The target is a FimD/PapC C-terminal domain-containing protein from Escherichia coli, and the sequence used here may be just one domain of it. Its binding site spans strands and neighboring loops, and the binder is a nanobody (VHH).

Target sequence: FKPLASRAGKDLNVIISDANGHFPPLGADVRQAEGGVSVGMVGENGHAWLSGVDENQQFTVHWGDQKTCAIHLPEHLEDVTKRLILPCH

Starting nanobody: QVQLVESGGGSAQPGGSLRLSCAVSGSGFDIDIMGWFRQAPGKQRELVARIIVDNGDTNYADSVKGRFTISRDNGWNTVYLQSNSLKPEDSAVYYCNVLVYDLRSGSTKEYWGQGTQVTVSS

This is the structural model for those sequences.
Amino acid sequence: FKPLASRAGKDLNVIISDANGHFPPLGADVRQAEGGVSVGMVGENGHAWLSGVDENQQFTVHWGDQKTCAIHLPEHLEDVTKRLILPCH
Amino acid sequence: QVQLVESGGGSAQPGGSLRLSCAVSGSGFDIDIMGWFRQAPGKQRELVARIIVDNGDTNYADSVKGRFTISRDNGWNTVYLQSNSLKPEDSAVYYCNVLVYDLRSGSTKEYWGQGTQVTVSS
Repeated sequence: FKPLASRAGKDLNVIISDANGHFPPLGADVRQAEGGVSVGMVGENGHAWLSGVDENQQFTVHWGDQKTCAIHLPEHLEDVTKRLILPCH
Repeated sequence: QVQLVESGGGSAQPGGSLRLSCAVSGSGFDIDIMGWFRQAPGKQRELVARIIVDNGDTNYADSVKGRFTISRDNGWNTVYLQSNSLKPEDSAVYYCNVLVYDLRSGSTKEYWGQGTQVTVSS
């Protein structure tokens, strides 16, 4: 039997931006690619607090009518001590 | 508190070079992203190049890849754009852009320079 809460409970302070240097709009929803569970919301300037996330997970950021982009968490999170910059494609 | 001072713009001939500088001053923040955007008359402002301070990763517009190089000094307070093989299409106002983390408020804030004109003669 393995406890689940500590692995699923990782919280990250991130900046989400696209290849053109633009941010998702305020209120954009960050969802797991599998299952669509919301893990956070984009605030000002691409800033988001993601909850319940883990290494190598993929998410989609959703806003407006069918606008999305994808983000991917790195293989290793143990060295992340500040904002993690996540390109959104 | 955050202040940006741009320099290095001006006129060039086709095939020439210019080096843009942006010095960031102030206290109470961490700089997360530094970069350059440009805007030509009648066009939307577009990313030219940016660098992620933490890991040094860069991103360039396709139109400048291989010709422009973004870099920063070891102090993390000055970003440069070395603009080589200039074309008339590169004529625009170039804006320094920084994304900072304000240590007091815990907020991410975006700052823009006043812009510097680059003009490449035809």

All structures here are predictions, and every binding outcome is computed from them rather than measured. Residues are numbered sequentially along each chain, not by an antibody scheme.

The target's strands offer the hydrophobic I15, I85 and P87 alongside the polar S17 and H47. Its loops contribute A19, N20, G21, F23, N45 and a positively charged pair, K82 and R83.

In the starting nanobody's first binding loop, CDR1, D30 forms salt bridges with that pair, D32 forms one with R83, and I33 rests on target I85. In CDR2, I52 also meets I85, while R50 and N59 hydrogen-bond to target S17 and the A19 backbone, respectively. In CDR3, L99 lies against target F23 and N45, Y101 against R83, and T108 against I15 and H47. Framework residues F37 and L47 touch target G21 and N20. Each variant is built from, and compared with, the best design so far, called the reference.

What happens when CDR1 takes the mutation D30N?

Result: Predicted affinity decreases sharply. Binder D30 pairs with target K82 and R83, whereas the variant has no reliably modelled binding position. Asparagine is nearly the same size as aspartate but neutral, so the missing negative charge is the likely cause.

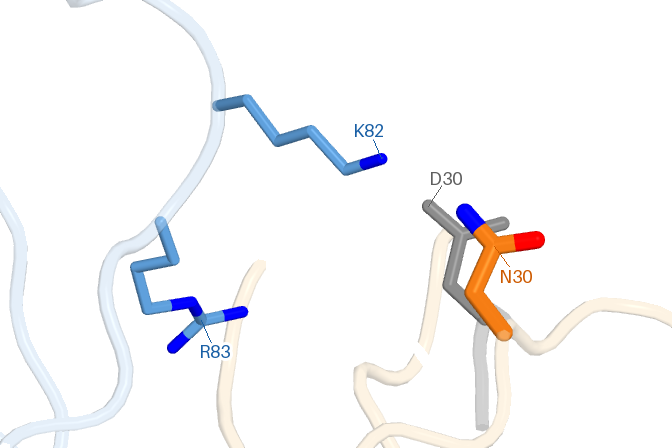
D30N beside target K82 and R83, with the old side chain in gray, the new one in orange and target residues in blue. Only one of the repeated predictions is pictured each time, with dashes for its possible hydrogen bonds; some don't hold up in repeat predictions, and the text doesn't count them.

How does D30E fare, together with K109R in CDR3?

Result: Predicted affinity increases, and this variant becomes the reference. Binder E30 keeps both salt bridges and also lies against target K82, plausibly because glutamate reaches one carbon farther. Binder position 109 only grazes target N45, as either lysine or arginine. Elsewhere, binder D32 settles against target R83, and binder F37 loses contact with target G21. The contacts point toward D30E, but the two mutations are not tested separately.

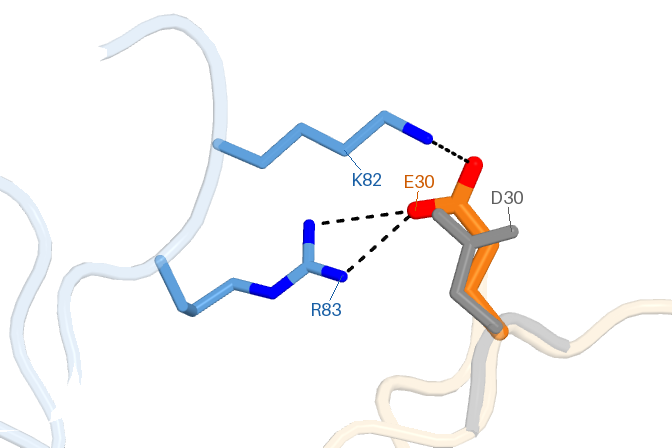
D30E with target K82 and R83.

What follows from two CDR3 mutations, T108V and E110Q?

Result: There is a large decrease in predicted affinity. In the reference, binder T108 contacts target I15, N45 and H47 and hydrogen-bonds to the last two, while binder E110 only brushes target F23 and N45. The variant cannot be placed with confidence. A hydroxyl and a charge disappear together, so this comparison alone cannot say which matters.

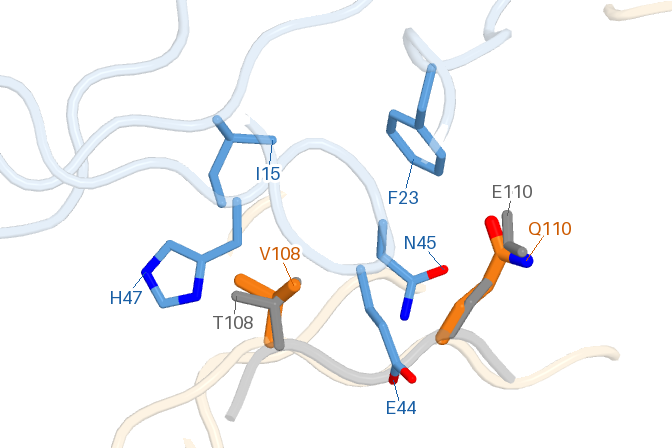
T108V and E110Q overlaid on the reference pose, near target I15, F23, N45 and H47.

How about D32F in CDR1 with R109H in CDR3?

Result: Predicted affinity decreases steeply, and no dependable complex emerges. Phenylalanine cannot replace the salt bridge from binder D32 to target R83, and it needs more room. That seems more consequential than altering binder R109, which scarcely reaches target N45, though either mutation could contribute.

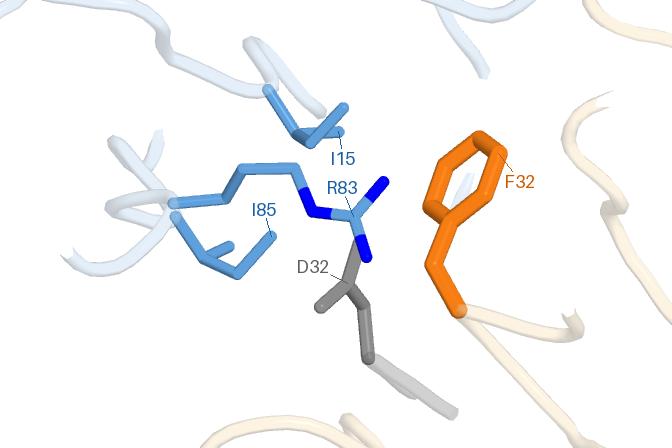
D32F among target I15, R83 and I85.

What if E30D restores the original CDR1 aspartate while CDR3 takes Y101F?

Result: The pair greatly decreases predicted affinity. In the reference, binder E30 bridges to target K82 and R83 and binder Y101 leans on R83, but the variant's contacts are uncertain. Aspartate makes both salt bridges in the starting design, which casts some suspicion on the lost tyrosine hydroxyl. The shorter acid may cost something too.

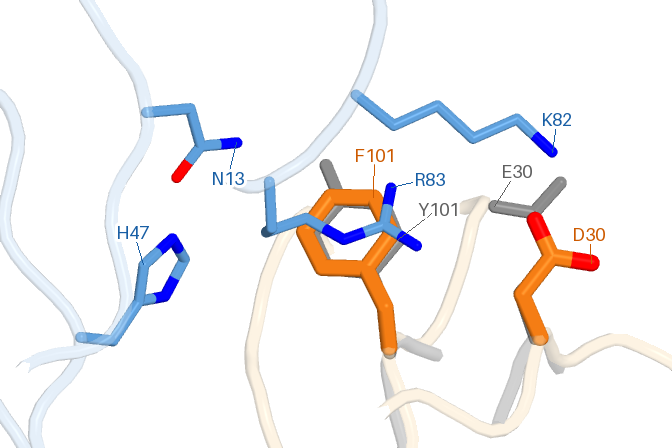
Y101F and E30D superimposed on the reference pose, with target N13, H47, K82 and R83.

Where does I52L in CDR2 lead when combined with E110W in CDR3?

Result: Predicted affinity decreases by a wide margin, with no trustworthy placement of the nanobody. Leucine branches differently from binder I52 and may fit target I85 less well. Tryptophan replaces an acid with a bulky ring system at the edge of target F23 and N45. Their effects cannot be separated here.

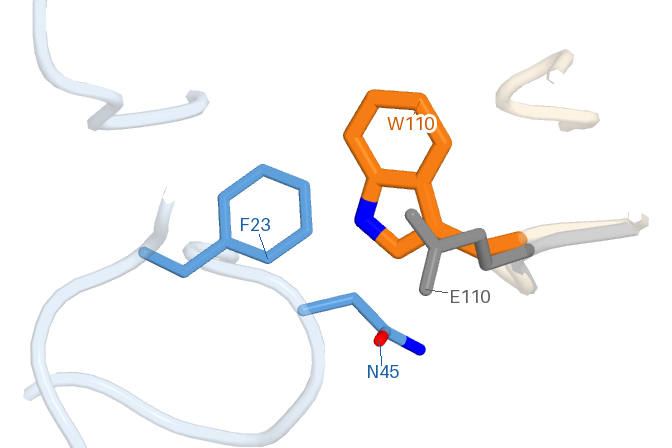
E110W laid onto the reference pose beside target F23 and N45.

What does Y101Q do by itself in CDR3?

Result: It strongly decreases predicted affinity. Binder Y101 lies against target R83, and with glutamine the binding arrangement is unresolved. A broad aromatic ring can support an arginine side chain, and a smaller, flexible amide probably makes a poor substitute.

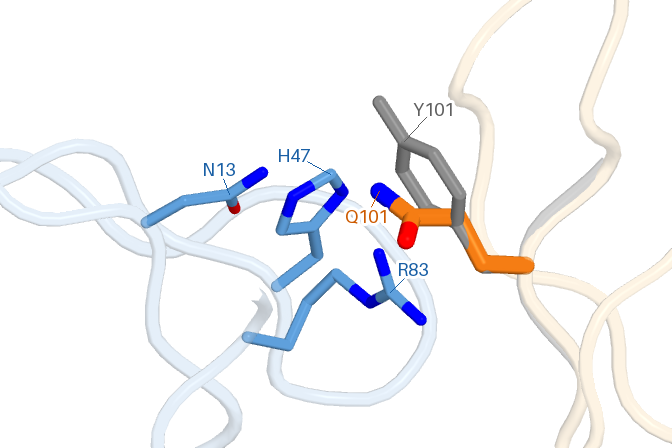
Y101Q overlaid on the reference pose, with target N13, H47 and R83.

And what does T108V do by itself in the same loop?

Result: Predicted affinity increases, and V108 is carried into the new reference. Valine gives up threonine's hydrogen bond to target H47 and some contact with N45, but still sits against I15 and H47 and keeps the backbone hydrogen bond to N45. Binder D32 and L99 also gain contact with target I15. Replacing a hydroxyl with a methyl group appears to suit this partly hydrophobic spot. The earlier loss with T108V and E110Q now points to E110Q, at least alongside valine, although that residue's faint contacts do not explain why.

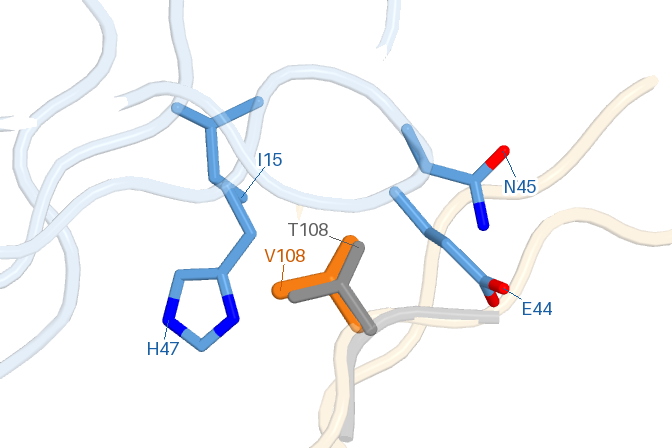
T108V with target I15, E44, N45 and H47.

How does serine compare at this CDR3 position, in V108S?

Result: A decrease in predicted affinity follows, so valine stays. Binder S108 retains the backbone hydrogen bond to target N45 and the contact with H47, but no longer reaches I15. Binder D32 loses I15 as well, while binder L99 gains contact with target N45. Serine is probably too small and polar to cover the isoleucine.

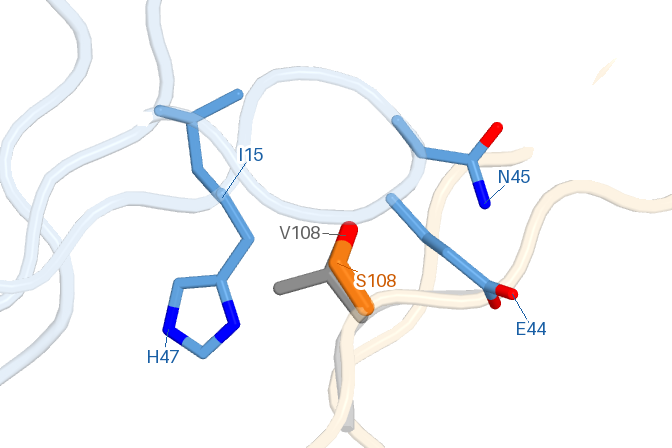
V108S with target I15, E44, N45 and H47.

What about phenylalanine there, in V108F?

Result: Predicted affinity decreases markedly. Valine's fit against target I15 and H47 gives way to a complex too uncertain to interpret. Hydrophobicity alone seems insufficient, as the ring may be too large to fit while the backbone bonds to target N45.

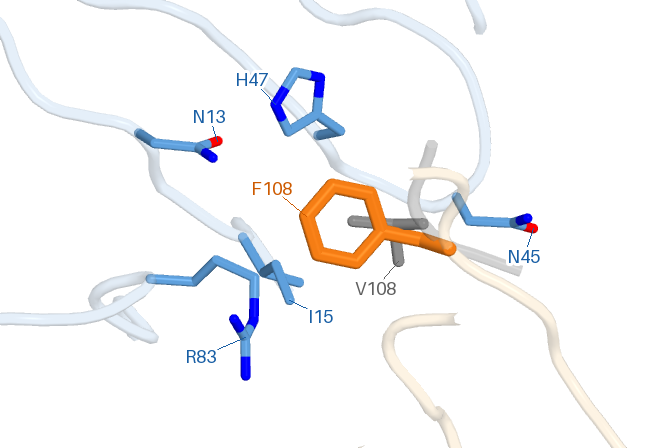
V108F amid target N13, I15, N45, H47 and R83.

What comes of pairing D32N in CDR1 with I52A in CDR2?

Result: Predicted affinity decreases substantially, and the variant finds no convincing position on the target. Binder D32 touches target I15 and forms a salt bridge with R83, which asparagine cannot make. Alanine removes most of the side chain that binder I52 sets against target I85. Either loss could account for the outcome.

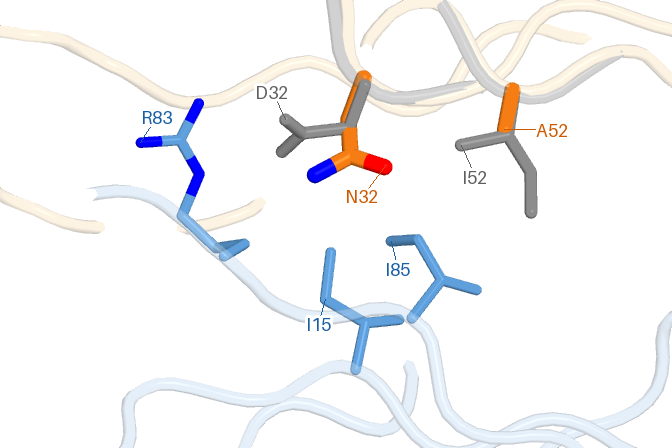
D32N and I52A superimposed on the reference pose, with target I15, R83 and I85.

How does the design respond to R50V in CDR2?

Result: The mutation brings a steep decrease in predicted affinity. Binder R50 hydrogen-bonds to target S17, while the valine variant has no reliable binding geometry. Short and nonpolar, valine presumably lacks both the reach and the hydrogen-bond donors that this polar patch calls for.

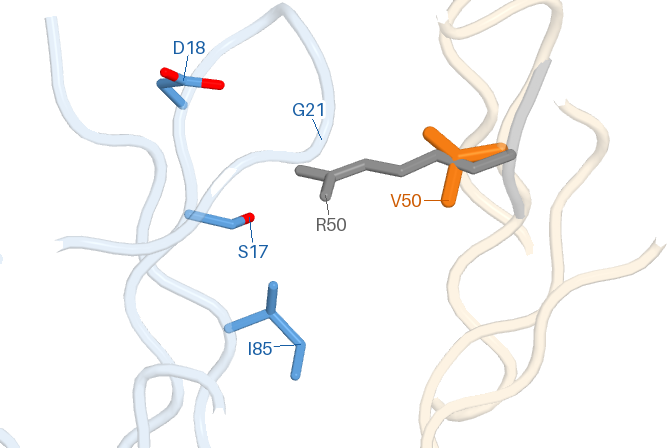
R50V laid onto the reference pose, near target S17, D18, G21 and I85.

What happens with I52F in CDR2 and L99V in CDR3?

Result: Predicted affinity increases, and both mutations join the reference. Binder F52 extends the contact with target I85 to P87, while the smaller V99 keeps target F23 and lets go of I15. Backbone contacts shift too: binder R50 and D54 gain hydrogen bonds to the main chain of target D18 and I85, respectively, and binder N59 loses its bond to target A19. Binder E30 also gains packing against target K82. Enlarging one side chain while trimming another may let the nanobody sit more snugly, though this variant cannot divide the credit.

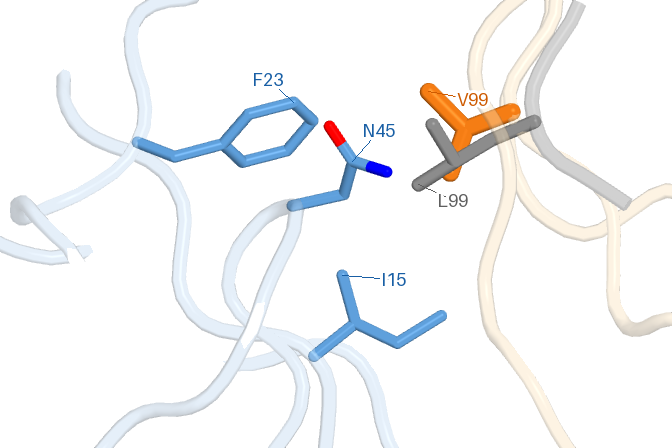
L99V with target I15, F23 and N45.

In this setting, what is the effect of returning to threonine in CDR3 with V108T?

Result: Predicted affinity decreases greatly. In the current reference, binder V108 touches target I15, N45 and H47. Threonine keeps the latter two and the backbone hydrogen bond, but loses I15 and does not recover its earlier hydrogen bond to H47. Because the two side chains have similar shapes, valine's nonpolar character is the likely advantage.

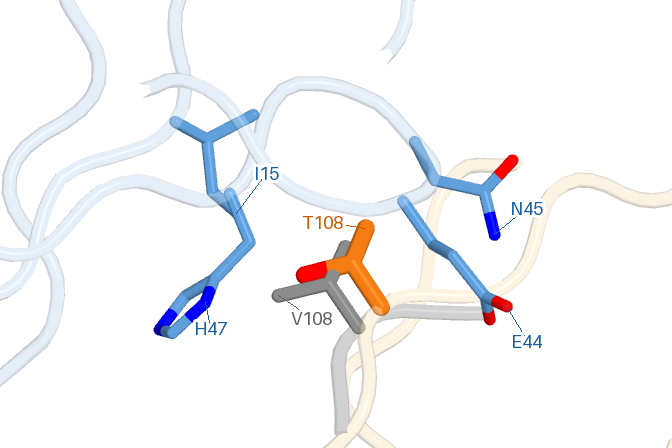
V108T with target I15, E44, N45 and H47.

And what is the effect of returning to leucine in CDR3 with V99L?

Result: Here too the decrease in predicted affinity is large. Leucine touches more of the target, adding I15 and N45 to F23. Elsewhere, however, binder E30 and F37 lose their packing against target K82 and G21, and binder D54 loses its hydrogen bond to target I85. The longer side chain may push the rest of the interface out of register. This isolates a benefit of V99 when F52 is present, and shows why one residue's contacts can mislead.

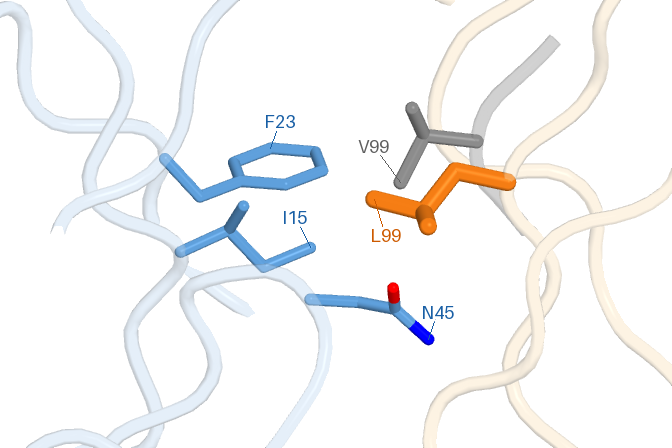
V99L with target I15, F23 and N45.

How do D54I in CDR2 and Y101R in CDR3 fare together?

Result: They sharply decrease predicted affinity, leaving the bound arrangement in doubt. Binder D54 touches target I85 and hydrogen-bonds to its backbone, a bond that an isoleucine side chain cannot make. Arginine in place of binder Y101 would bring a positive charge next to target R83. Both are plausible penalties, and neither is isolated.

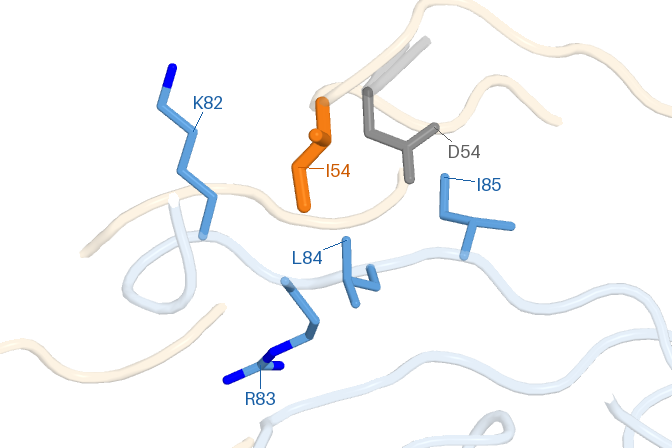
D54I beside target K82, R83, L84 and I85.

What does D32Y in CDR1 yield alongside R50P in CDR2?

Result: Predicted affinity decreases heavily, with no credible model of the complex, and the reference stands. Tyrosine removes the charge that binder D32 presents to target R83. Proline cannot reproduce the hydrogen bonds from binder R50 to target S17 and D18, and it may also distort the nanobody's backbone. The share due to each is unknown.

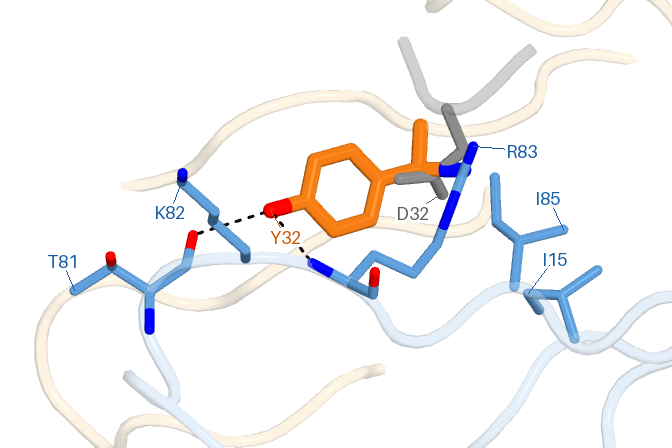
D32Y among target I15, T81, K82, R83 and I85.

The best design overall carries D30E, I52F, L99V, T108V and K109R. Its predicted affinity is far higher than that of the starting nanobody, and its interface is modelled with confidence.

Final nanobody: QVQLVESGGGSAQPGGSLRLSCAVSGSGFEIDIMGWFRQAPGKQRELVARIFVDNGDTNYADSVKGRFTISRDNGWNTVYLQSNSLKPEDSAVYYCNVVVYDLRSGSVREYWGQGTQVTVSS

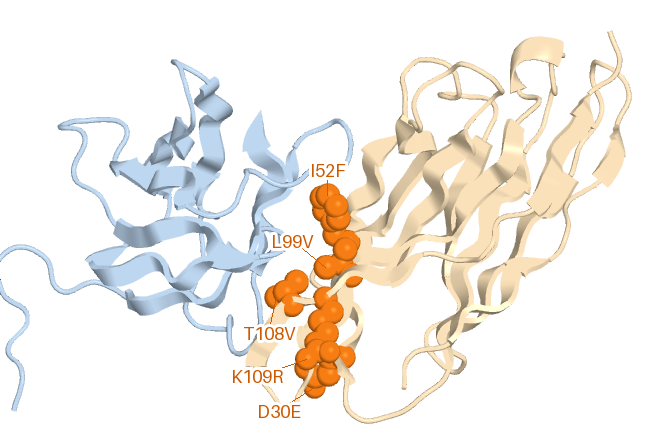
The whole final complex, with the target in pale blue, the binder in pale orange and side chains that differ from the start as orange spheres.

What, then, does this target want from a binder? The predictions favor acids at binder positions 30 and 32 facing target K82 and R83, with glutamate at 30 in the best design, and tyrosine at 101 lying against R83. They favor compact hydrophobic side chains in CDR3: valine at 108 against target I15 and H47, its backbone bonded to N45, and valine at 99 against F23. The latter is favored in the company of binder F52, which covers target I85 and P87 but has no demonstrated benefit alone. Binder R50 and D54 supply hydrogen bonds, while I33, F37, L47 and E110 complete the contact surface, with E110 resting on target F23 in the final complex.

The predictions argue against neutralizing binder position 30 or 110, trading R50 for a short nonpolar residue, putting glutamine at 101, placing a polar or bulky side chain at 108, or combining L99 with F52. Replacements of D32 and D54, and the other replacements of Y101, lose predicted affinity in paired mutations, so the case against them is less direct. Overall, the favored binder meets the target's basic loop with negative charge and its hydrophobic patches with side chains sized to keep the whole interface in contact.